Side-chain replacements in a minibinder against a small terminase subunit

A tryptophan on a helix of the target offers a binder both a broad aromatic face and a hydrogen-bond donor. The target is the small terminase subunit from Bacillota, and the binder is a 64-residue design with two helices joined by a loop. All structures and binding effects described here are computed, and would need confirming by experiment.

Target sequence: MATGRYQKWLEDENLLLLQGWKRNGLTDEQIAKNIGIAPRTLENWKKNHIQIMRALKVGKEQANFIVENALFKKATQGNTTAIIFWLKNNWRDKYADIHASKLEENLTKAQIEKAKSEIKRTEAQIKLMSGTDDEVEDKVSKLLDKIDDTVKGDDEHDK

Starting binder: MSEEDMTLEEAKKLLIEAYAAEEKAFEAYKYNPDSDEALEELFKAKKISMKASQIYVEKIKESN

This is the structural model for those sequences.
């Protein structure tokens, strides 16, 4: 595997790429692949060059800030789906088995049916708007999968 | 502009510009995190930067 030269990645425009990729949710391994270096090489660059380490750290902090605030805002506004999603993913040791079951017991059939219908309609609208944007479709599919995991597999109504 | 007609350097410039715009949108959202409008503008900028990143990465693959 070729080892890339770190010097060009100390330039401001290239640091912006590193930060932007990280802000968009790419792992260090994915970023190393994008620029054509081994993941271990990128780890060494981070250790030896504060500008590279800082760009990646800031990008990750920006991504975490966006996700946590957006999801938390939806959860605090009483969105039951966002509350369940956040608890199942952030407090798994508390809510995966026991509290998820209680949350499902507190949901009405109508609320569950409505939430699933809205997610399916939103997915269809995103596909229509995006066309070929597979990244948006992947994120929506992952959300639907997590919601299905939190809802009883029981047939509550005619599908 | 067609993605096939774009050069590697043009794709890089597009991505740099897209991430600069996304950074500004992030800063606006950071200082107004309760704003649905600021969050929407940030995600619009992210859609653009993600597409620009796709284009740039594909151009890198083609040049190697």
């Amino acid at each position: 595997m070729a080892t890339g030269r770190y010097q060009k990645w100390l330039e401001d425009e290239n640091l912006l790429l590193l930060q932007g990729w990280k802000r968009n949710g790419l792992t260090d391994e994915q970023i190393a692949k994008n620029i054509g270096i081994a993941p271990r090489t990128l780890e060494n660059w981070k250790k030896n060059h504060i500008q590279i380490m800082r760009a990646l750290k800031v990008g990750k902090e920006q991504a975490n800030f966006i996700v946590e605030n957006a999801l938390f805002k939806k959860a605090t506004q009483g969105n039951t789906t966002a509350i369940i999603f956040w608890l199942k993913n952030n407090w798994r040791d508390k809510y995966a088995d026991i509290h998820a079951s209680k949350l499902e017991e507190n949901l009405t059939k109508a609320q569950i049916e409505k939430a699933k219908s809205e997610i399916k309609r939103t997915e269809a609208q995103i596909k229509l708007m995006s066309g070929t944007d597979d990244e948006v479709e992947d994120k929506v599919s992952k959300l639907l999968d997590k919601i299905d995991d939190t809802v009883k597999g029981d047939d509550e109504h005619d599908k | 502009m067609s993605e096939e007609d774009m050069t590697l350097e043009e794709a890089k410039k597009l991505l740099i510009e897209a991430y600069a715009a996304e950074e500004k949108a992030f800063e606006a959202y950071k200082y107004n995190p309760d704003s649905d409008e600021a969050l929407e503008e940030l995600f619009k900028a992210k859609k653009i930067s993600m597409k620009a990143s796709q284009i740039y990465v594909e151009k890198i693959k083609e040049s190697n």

The tryptophan is target W21, with L17, R23 and N24 nearby, while target F65 and I66 form a separate nonpolar patch. Each mutant is made from, and compared with, the best design so far, called the parent.

The mutant L15M+P33G+S53F is flagged in the prediction as probably looser than the parent. Binder L15, in the first helix, rests against target L17 and W21, loop residue P33 grazes target F65 and K73, and S53, in the second helix, hydrogen-bonds to the tryptophan. The mutant yields no reliable pose. Phenylalanine cannot make the serine's bond and may crowd the site, but no replacement can be blamed individually.

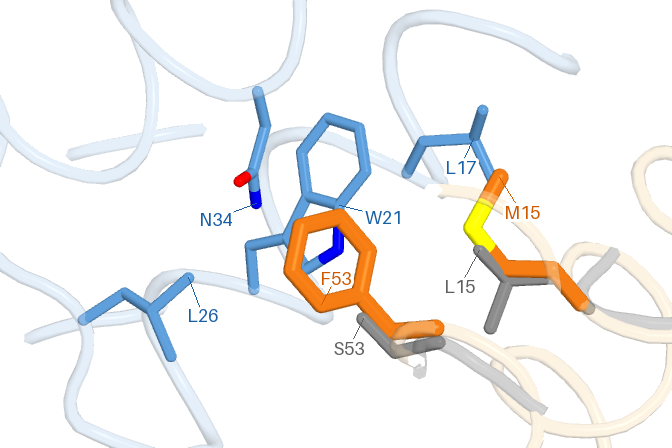
S53F and L15M on the parent's pose near target L17 and W21, with old side chains in gray, new ones in orange and target residues in blue. The close-ups each come from a single predicted structure, whose polar contacts are dashed; a bond that most other predictions lack is treated as absent in the text.

Owing to E22K+M50F, the modelled complex weakens greatly. In the parent, E22 of the first helix forms a salt bridge with target R23, and M50 of the second lies against target N24. No dependable pose emerges. Lysine beside arginine would turn attraction into repulsion, although the bulkier phenylalanine may also contribute.

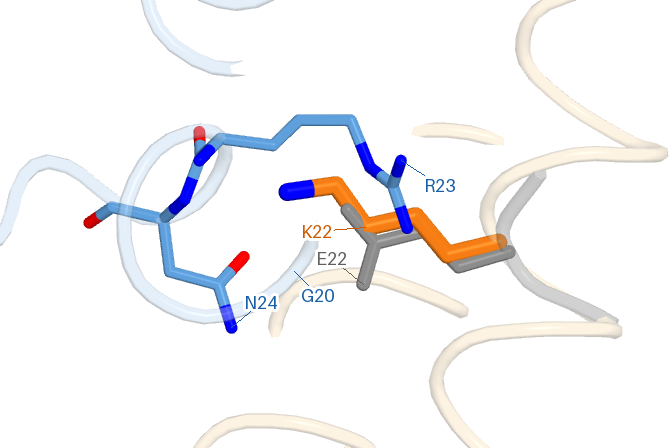
E22K laid onto the parent's pose beside target R23 and N24.

The call for Y29T is that predicted binding is down. Binder Y29, late in the first helix, covers target F65 and I66. The mutant cannot be placed with confidence, but a short, branched threonine presumably covers less of this patch than a ring does.

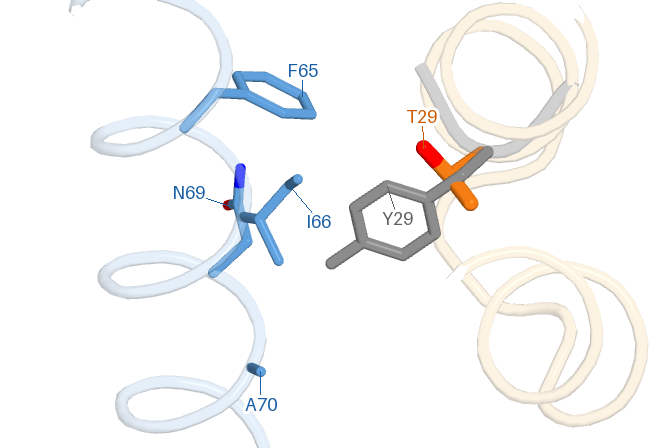
Y29T laid onto the parent's pose near target F65 and I66.

The replacements I16E+Y19L are predicted to reduce binding. Both lie in the first helix, where I16 touches target E13, and Y19 sits against target L16, L17, G20 and W21 while hydrogen-bonding to W21, R23 and N24. The mutant's pose is uncertain. Glutamate beside glutamate and the loss of the ring are both plausible costs.

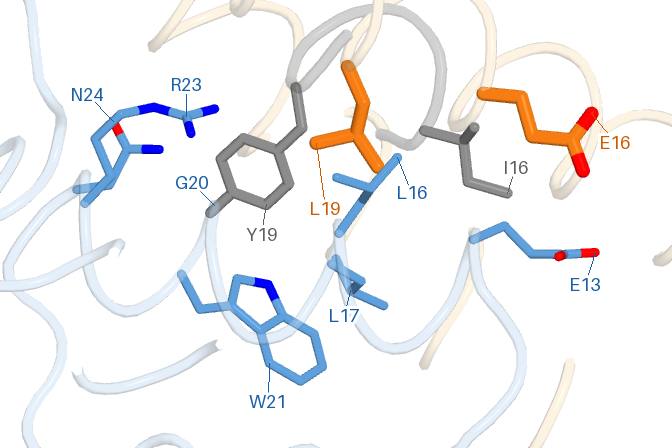
Y19L and I16E with target E13, L17, G20 and W21.

Carrying Y19R, the binder is expected to bind far worse than the parent. Again there is no trustworthy pose. A flexible, charged arginine seems a poor substitute for a flat ring on this largely nonpolar surface, especially with target R23 close by. The starting design remains the parent.

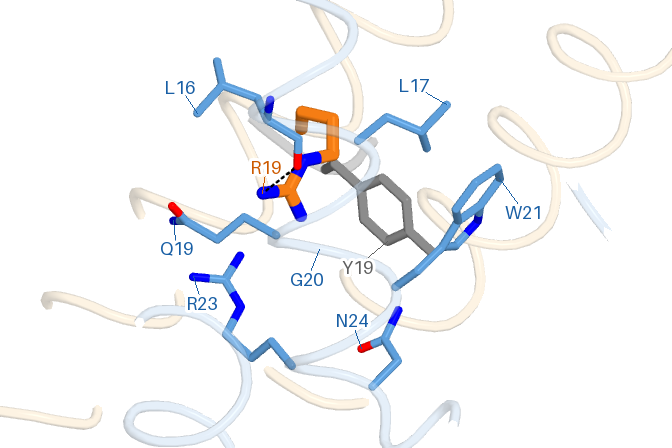
Y19R with target L17, G20, W21 and R23.

Against the target, the E22Q form is predicted to perform better than the parent. Glutamine gives up the salt bridge but stays against target R23 and hydrogen-bonds to both R23 and N24. An amide can donate as well as accept, which may suit this pair better than a carboxylate. Binder K46 now leans on target N24, while binder Y19 loses target L16 and N24, and binder Y29 loses target I66. E22Q is carried forward.

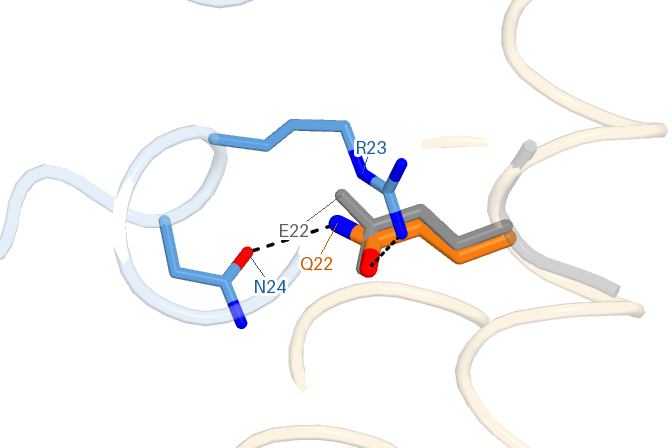
E22Q beside target R23 and N24.

Y29I+L39V is flagged as probably looser than the parent in the model. Binder Y29 lies against target F65 and N69, whereas isoleucine keeps only F65. In the second helix, L39 has no lasting contact, and valine just brushes target D133. Binder F43 picks up target D133 and V136, but binder K30 loses target F65 and binder K46 its packing against target N24. The result is consistent with a need for a ring at position 29, though L39V may share responsibility.

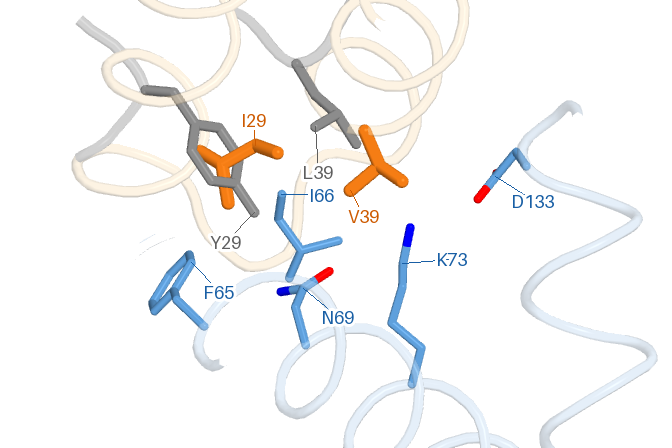
Y29I and L39V with target F65, N69 and D133.

Owing to Y19F, the modelled complex strengthens. Phenylalanine keeps the contacts with target L17, G20 and W21 and the backbone hydrogen bond to R23, losing the bond to the W21 backbone. Binder L15 regains target W21, and binder Y29 regains target I66. The ring appears to be what matters, and dropping its hydroxyl may let the helix settle more closely. Y19F joins the parent.

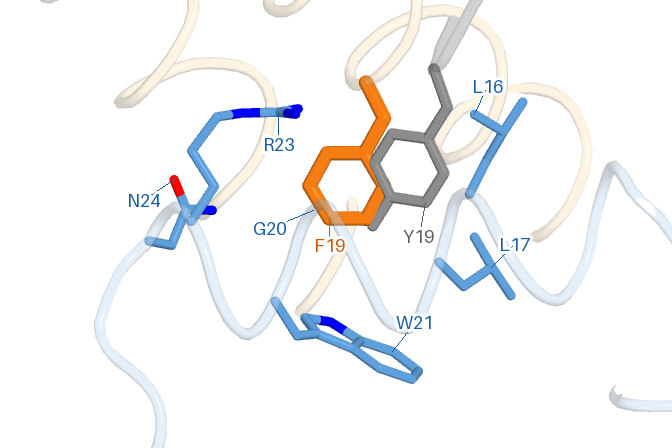
Y19F with target L17, G20, W21 and R23.

For Y56F, predicted binding is flat. Either ring at this position in the second helix lies against target L17 and W21, so the hydroxyl seems dispensable. The parent keeps its tyrosine.

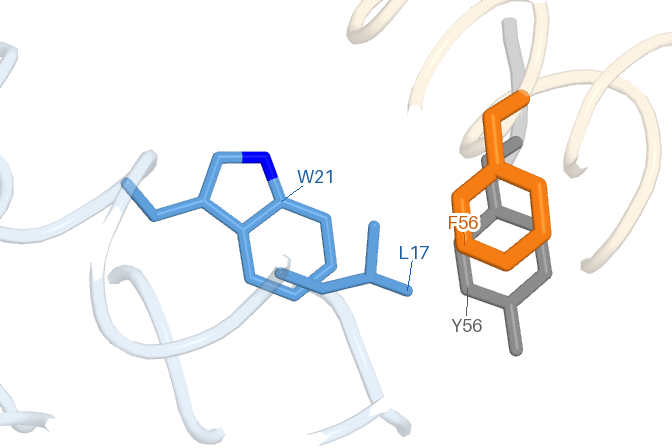
Y56F against target L17 and W21.

K30R is predicted to make no real difference to binding. At the end of the first helix, lysine and arginine both rest on target F65, probably because each has a long aliphatic stem. The replacement is not kept.

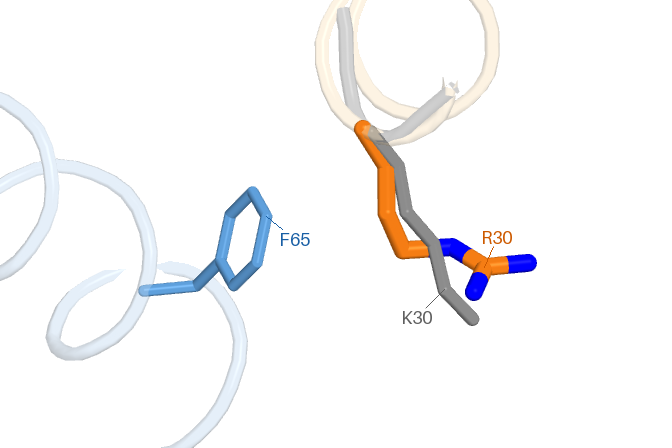
K30R beside target F65.

Carrying Q22L, the binder is expected to bind far worse than the parent. Leucine still touches target R23 but cannot hydrogen-bond to it or to N24, and binder E23 loses its bond to target Q19. Since only this residue changes, the result suggests that polar pairing, rather than filling space, is the job of position 22.

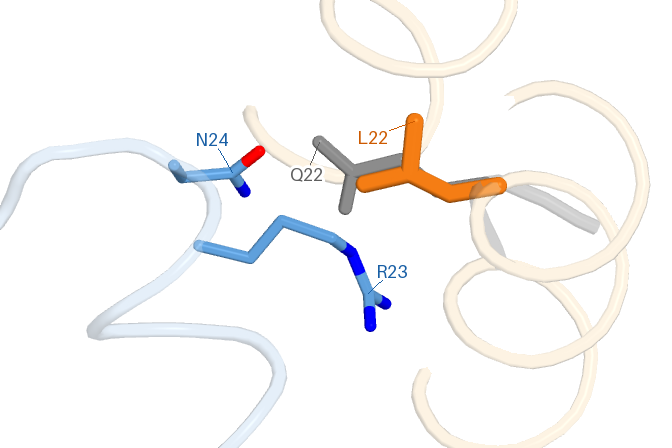
Q22L beside target R23 and N24.

Against the target, the D34S+D36N form is computed to perform on a par with the parent. Loop residue 34 only skims target K73 as either aspartate or serine. At the start of the second helix, the salt bridge from D36 to that lysine becomes a hydrogen bond from asparagine. A neutral partner seems to suffice here, but the parent stands.

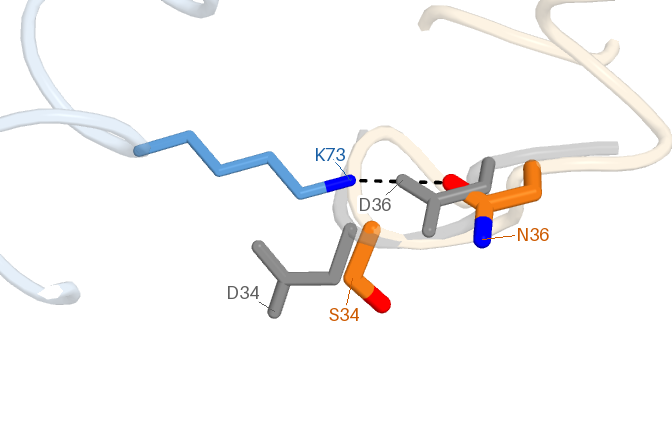
D36N and D34S near target K73.

M50T is flagged in the prediction as probably indistinguishable from the parent. Methionine by now makes only glancing contact with target N24, as does threonine, so there seems little to gain or lose. Methionine stays.

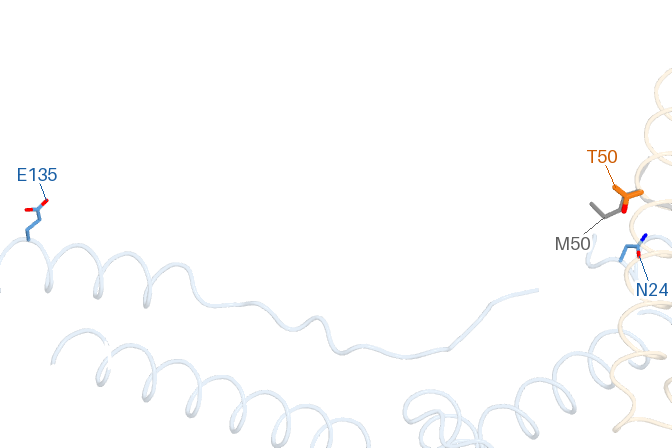
M50T with target N24 and E135.

Owing to A20R+Y56F+I60Y, the modelled complex strengthens. Binder A20 has no lasting contact, whereas arginine reaches from the first helix to target L16. Near the end of the second helix, I60 only brushes target N34, while tyrosine lies against I35. Binder F56 keeps target L17 and W21, and the pose shifts. As Y56F alone was neutral, the longer side chains at 20 and 60 are the likelier source of the gain, though neither is isolated. All three are carried forward.

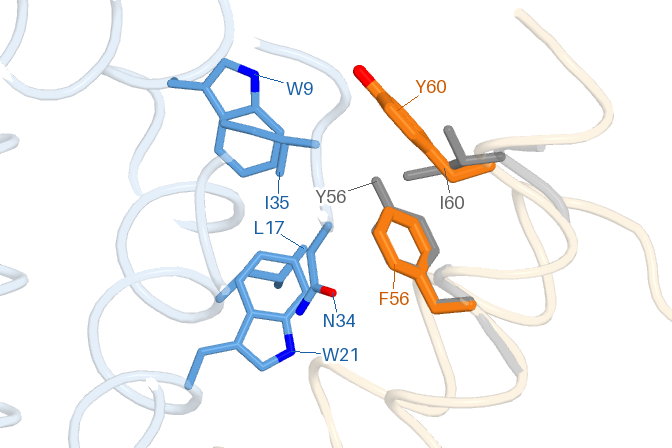
Y56F and I60Y near target W9, L17, W21 and I35, with the old binder laid onto the new pose.

The call for K12H+I16V is that predicted binding is up. In the first helix, histidine retains the lysine's hydrogen bond to target N14, and valine retains the isoleucine's contact with target E13. The pose moves, and binder R20 gains a salt bridge to that glutamate. This pairing may explain the improvement, but it cannot be assigned to either replacement. Both enter the parent.

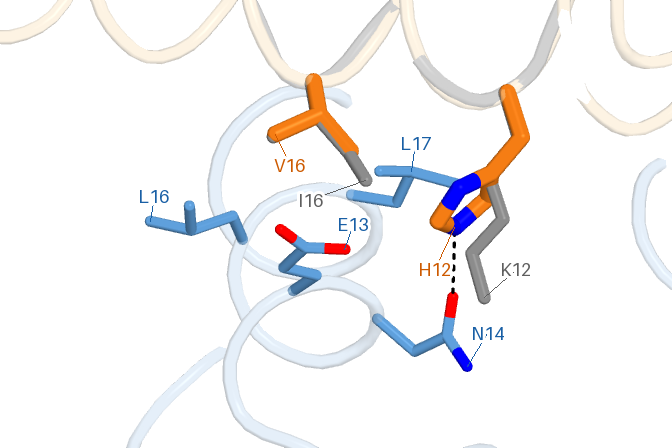
I16V and K12H near target E13 and N14, with the old binder laid onto the new pose.

F56I is predicted to reduce binding. Isoleucine loses the ring's contacts with target L17 and W21 and merely grazes N34. In the shifted pose, binder F19 and E23 gain packing against target L16, and E23 against target R23, without making up the loss. A branched aliphatic residue apparently lacks the reach of tyrosine or phenylalanine.

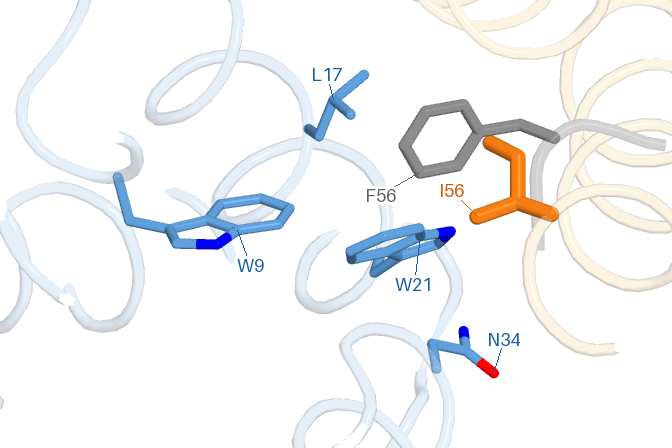
F56I with target L17, W21 and N34.

Carrying I48Y, the binder is expected to bind much like the parent. The pose shifts, but neither residue at this position in the second helix holds a contact with the target, and the replacement is not kept.

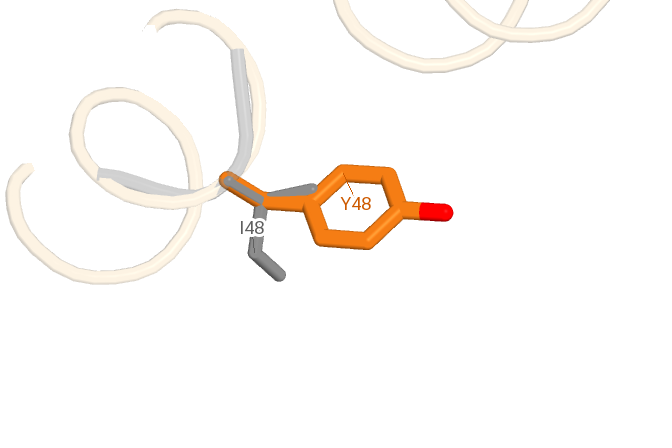
I48Y with the old binder laid onto the new pose and no target residue near enough to draw.

Against the target, the Q54E form is computed to perform about as well as the parent. Again the pose moves, but neither side chain at this second-helix position finds a lasting partner on the target. Glutamine stays.

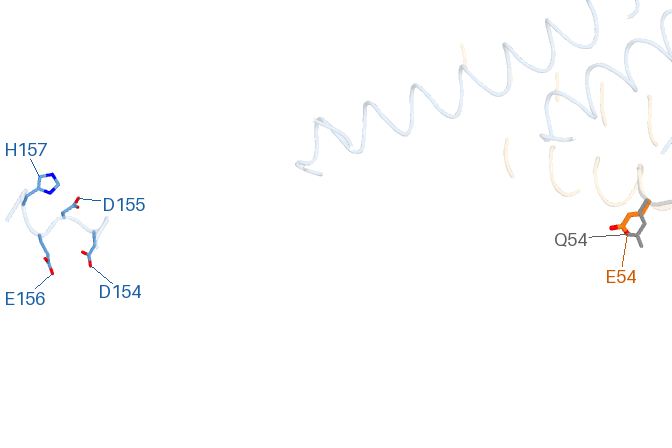
Q54E with target residues D154 to H157.

F19V+K47R+Q54I is flagged in the prediction as probably looser than the parent. Valine touches only target L16, giving up the ring's hold on L17, G20 and W21. As the pose shifts, binder L15 loses the tryptophan and binder S53 comes to lean on it. Positions 47 and 54 make no lasting contact before or after, so the missing ring is the likeliest cause, although it is not isolated.

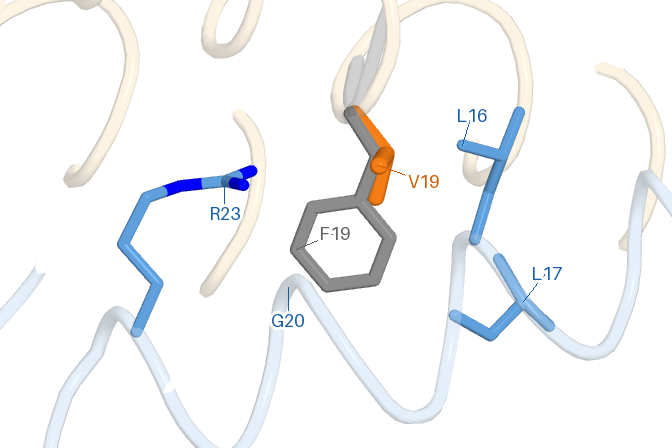
F19V near target L16, L17 and G20, with the old binder laid onto the new pose.

The best design overall is therefore K12H+I16V+Y19F+A20R+E22Q+Y56F+I60Y. It is predicted to bind far better than the starting design, and its interface is modelled with confidence.

Final binder: MSEEDMTLEEAHKLLVEAFRAQEKAFEAYKYNPDSDEALEELFKAKKISMKASQIFVEKYKESN

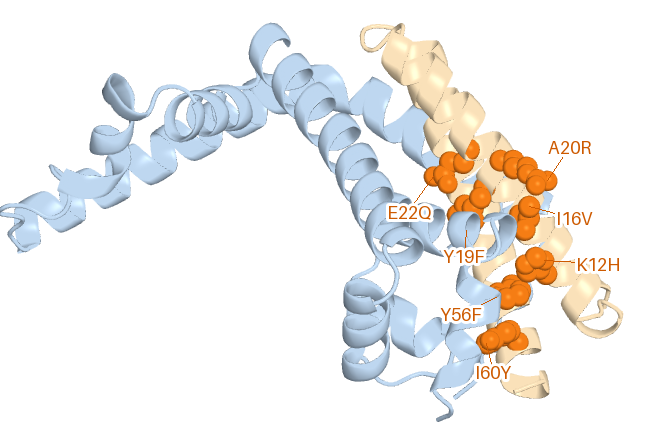
The final complex, with the target in pale blue, the binder in pale orange and the side chains that differ from the start as orange spheres.

The predictions favor a binder that covers target L17, G20 and W21 with rings: phenylalanine at position 19, and phenylalanine or tyrosine at 56. Binder L15 packs alongside and S53 hydrogen-bonds to the tryptophan, though neither is tested alone. Target R23 and N24 are best met by glutamine at 22, with binder E23 supplying a salt bridge to the arginine. On target F65 and I66, the predictions favor keeping binder Y29, beside F26 and L42.

At the edges, the favored design sets R20 against target E13 and L16, H12 against target N14, V16 against target E13, and Y60 against target W9 and I35, all gained in combinations. Positions 30, 34, 36, 48, 50 and 54 tolerate the replacements that gave neutral results above. The predictions argue against trading the rings at 19, 29 or 56 for smaller side chains, against arginine at 19, and against leucine or, less certainly, lysine at 22.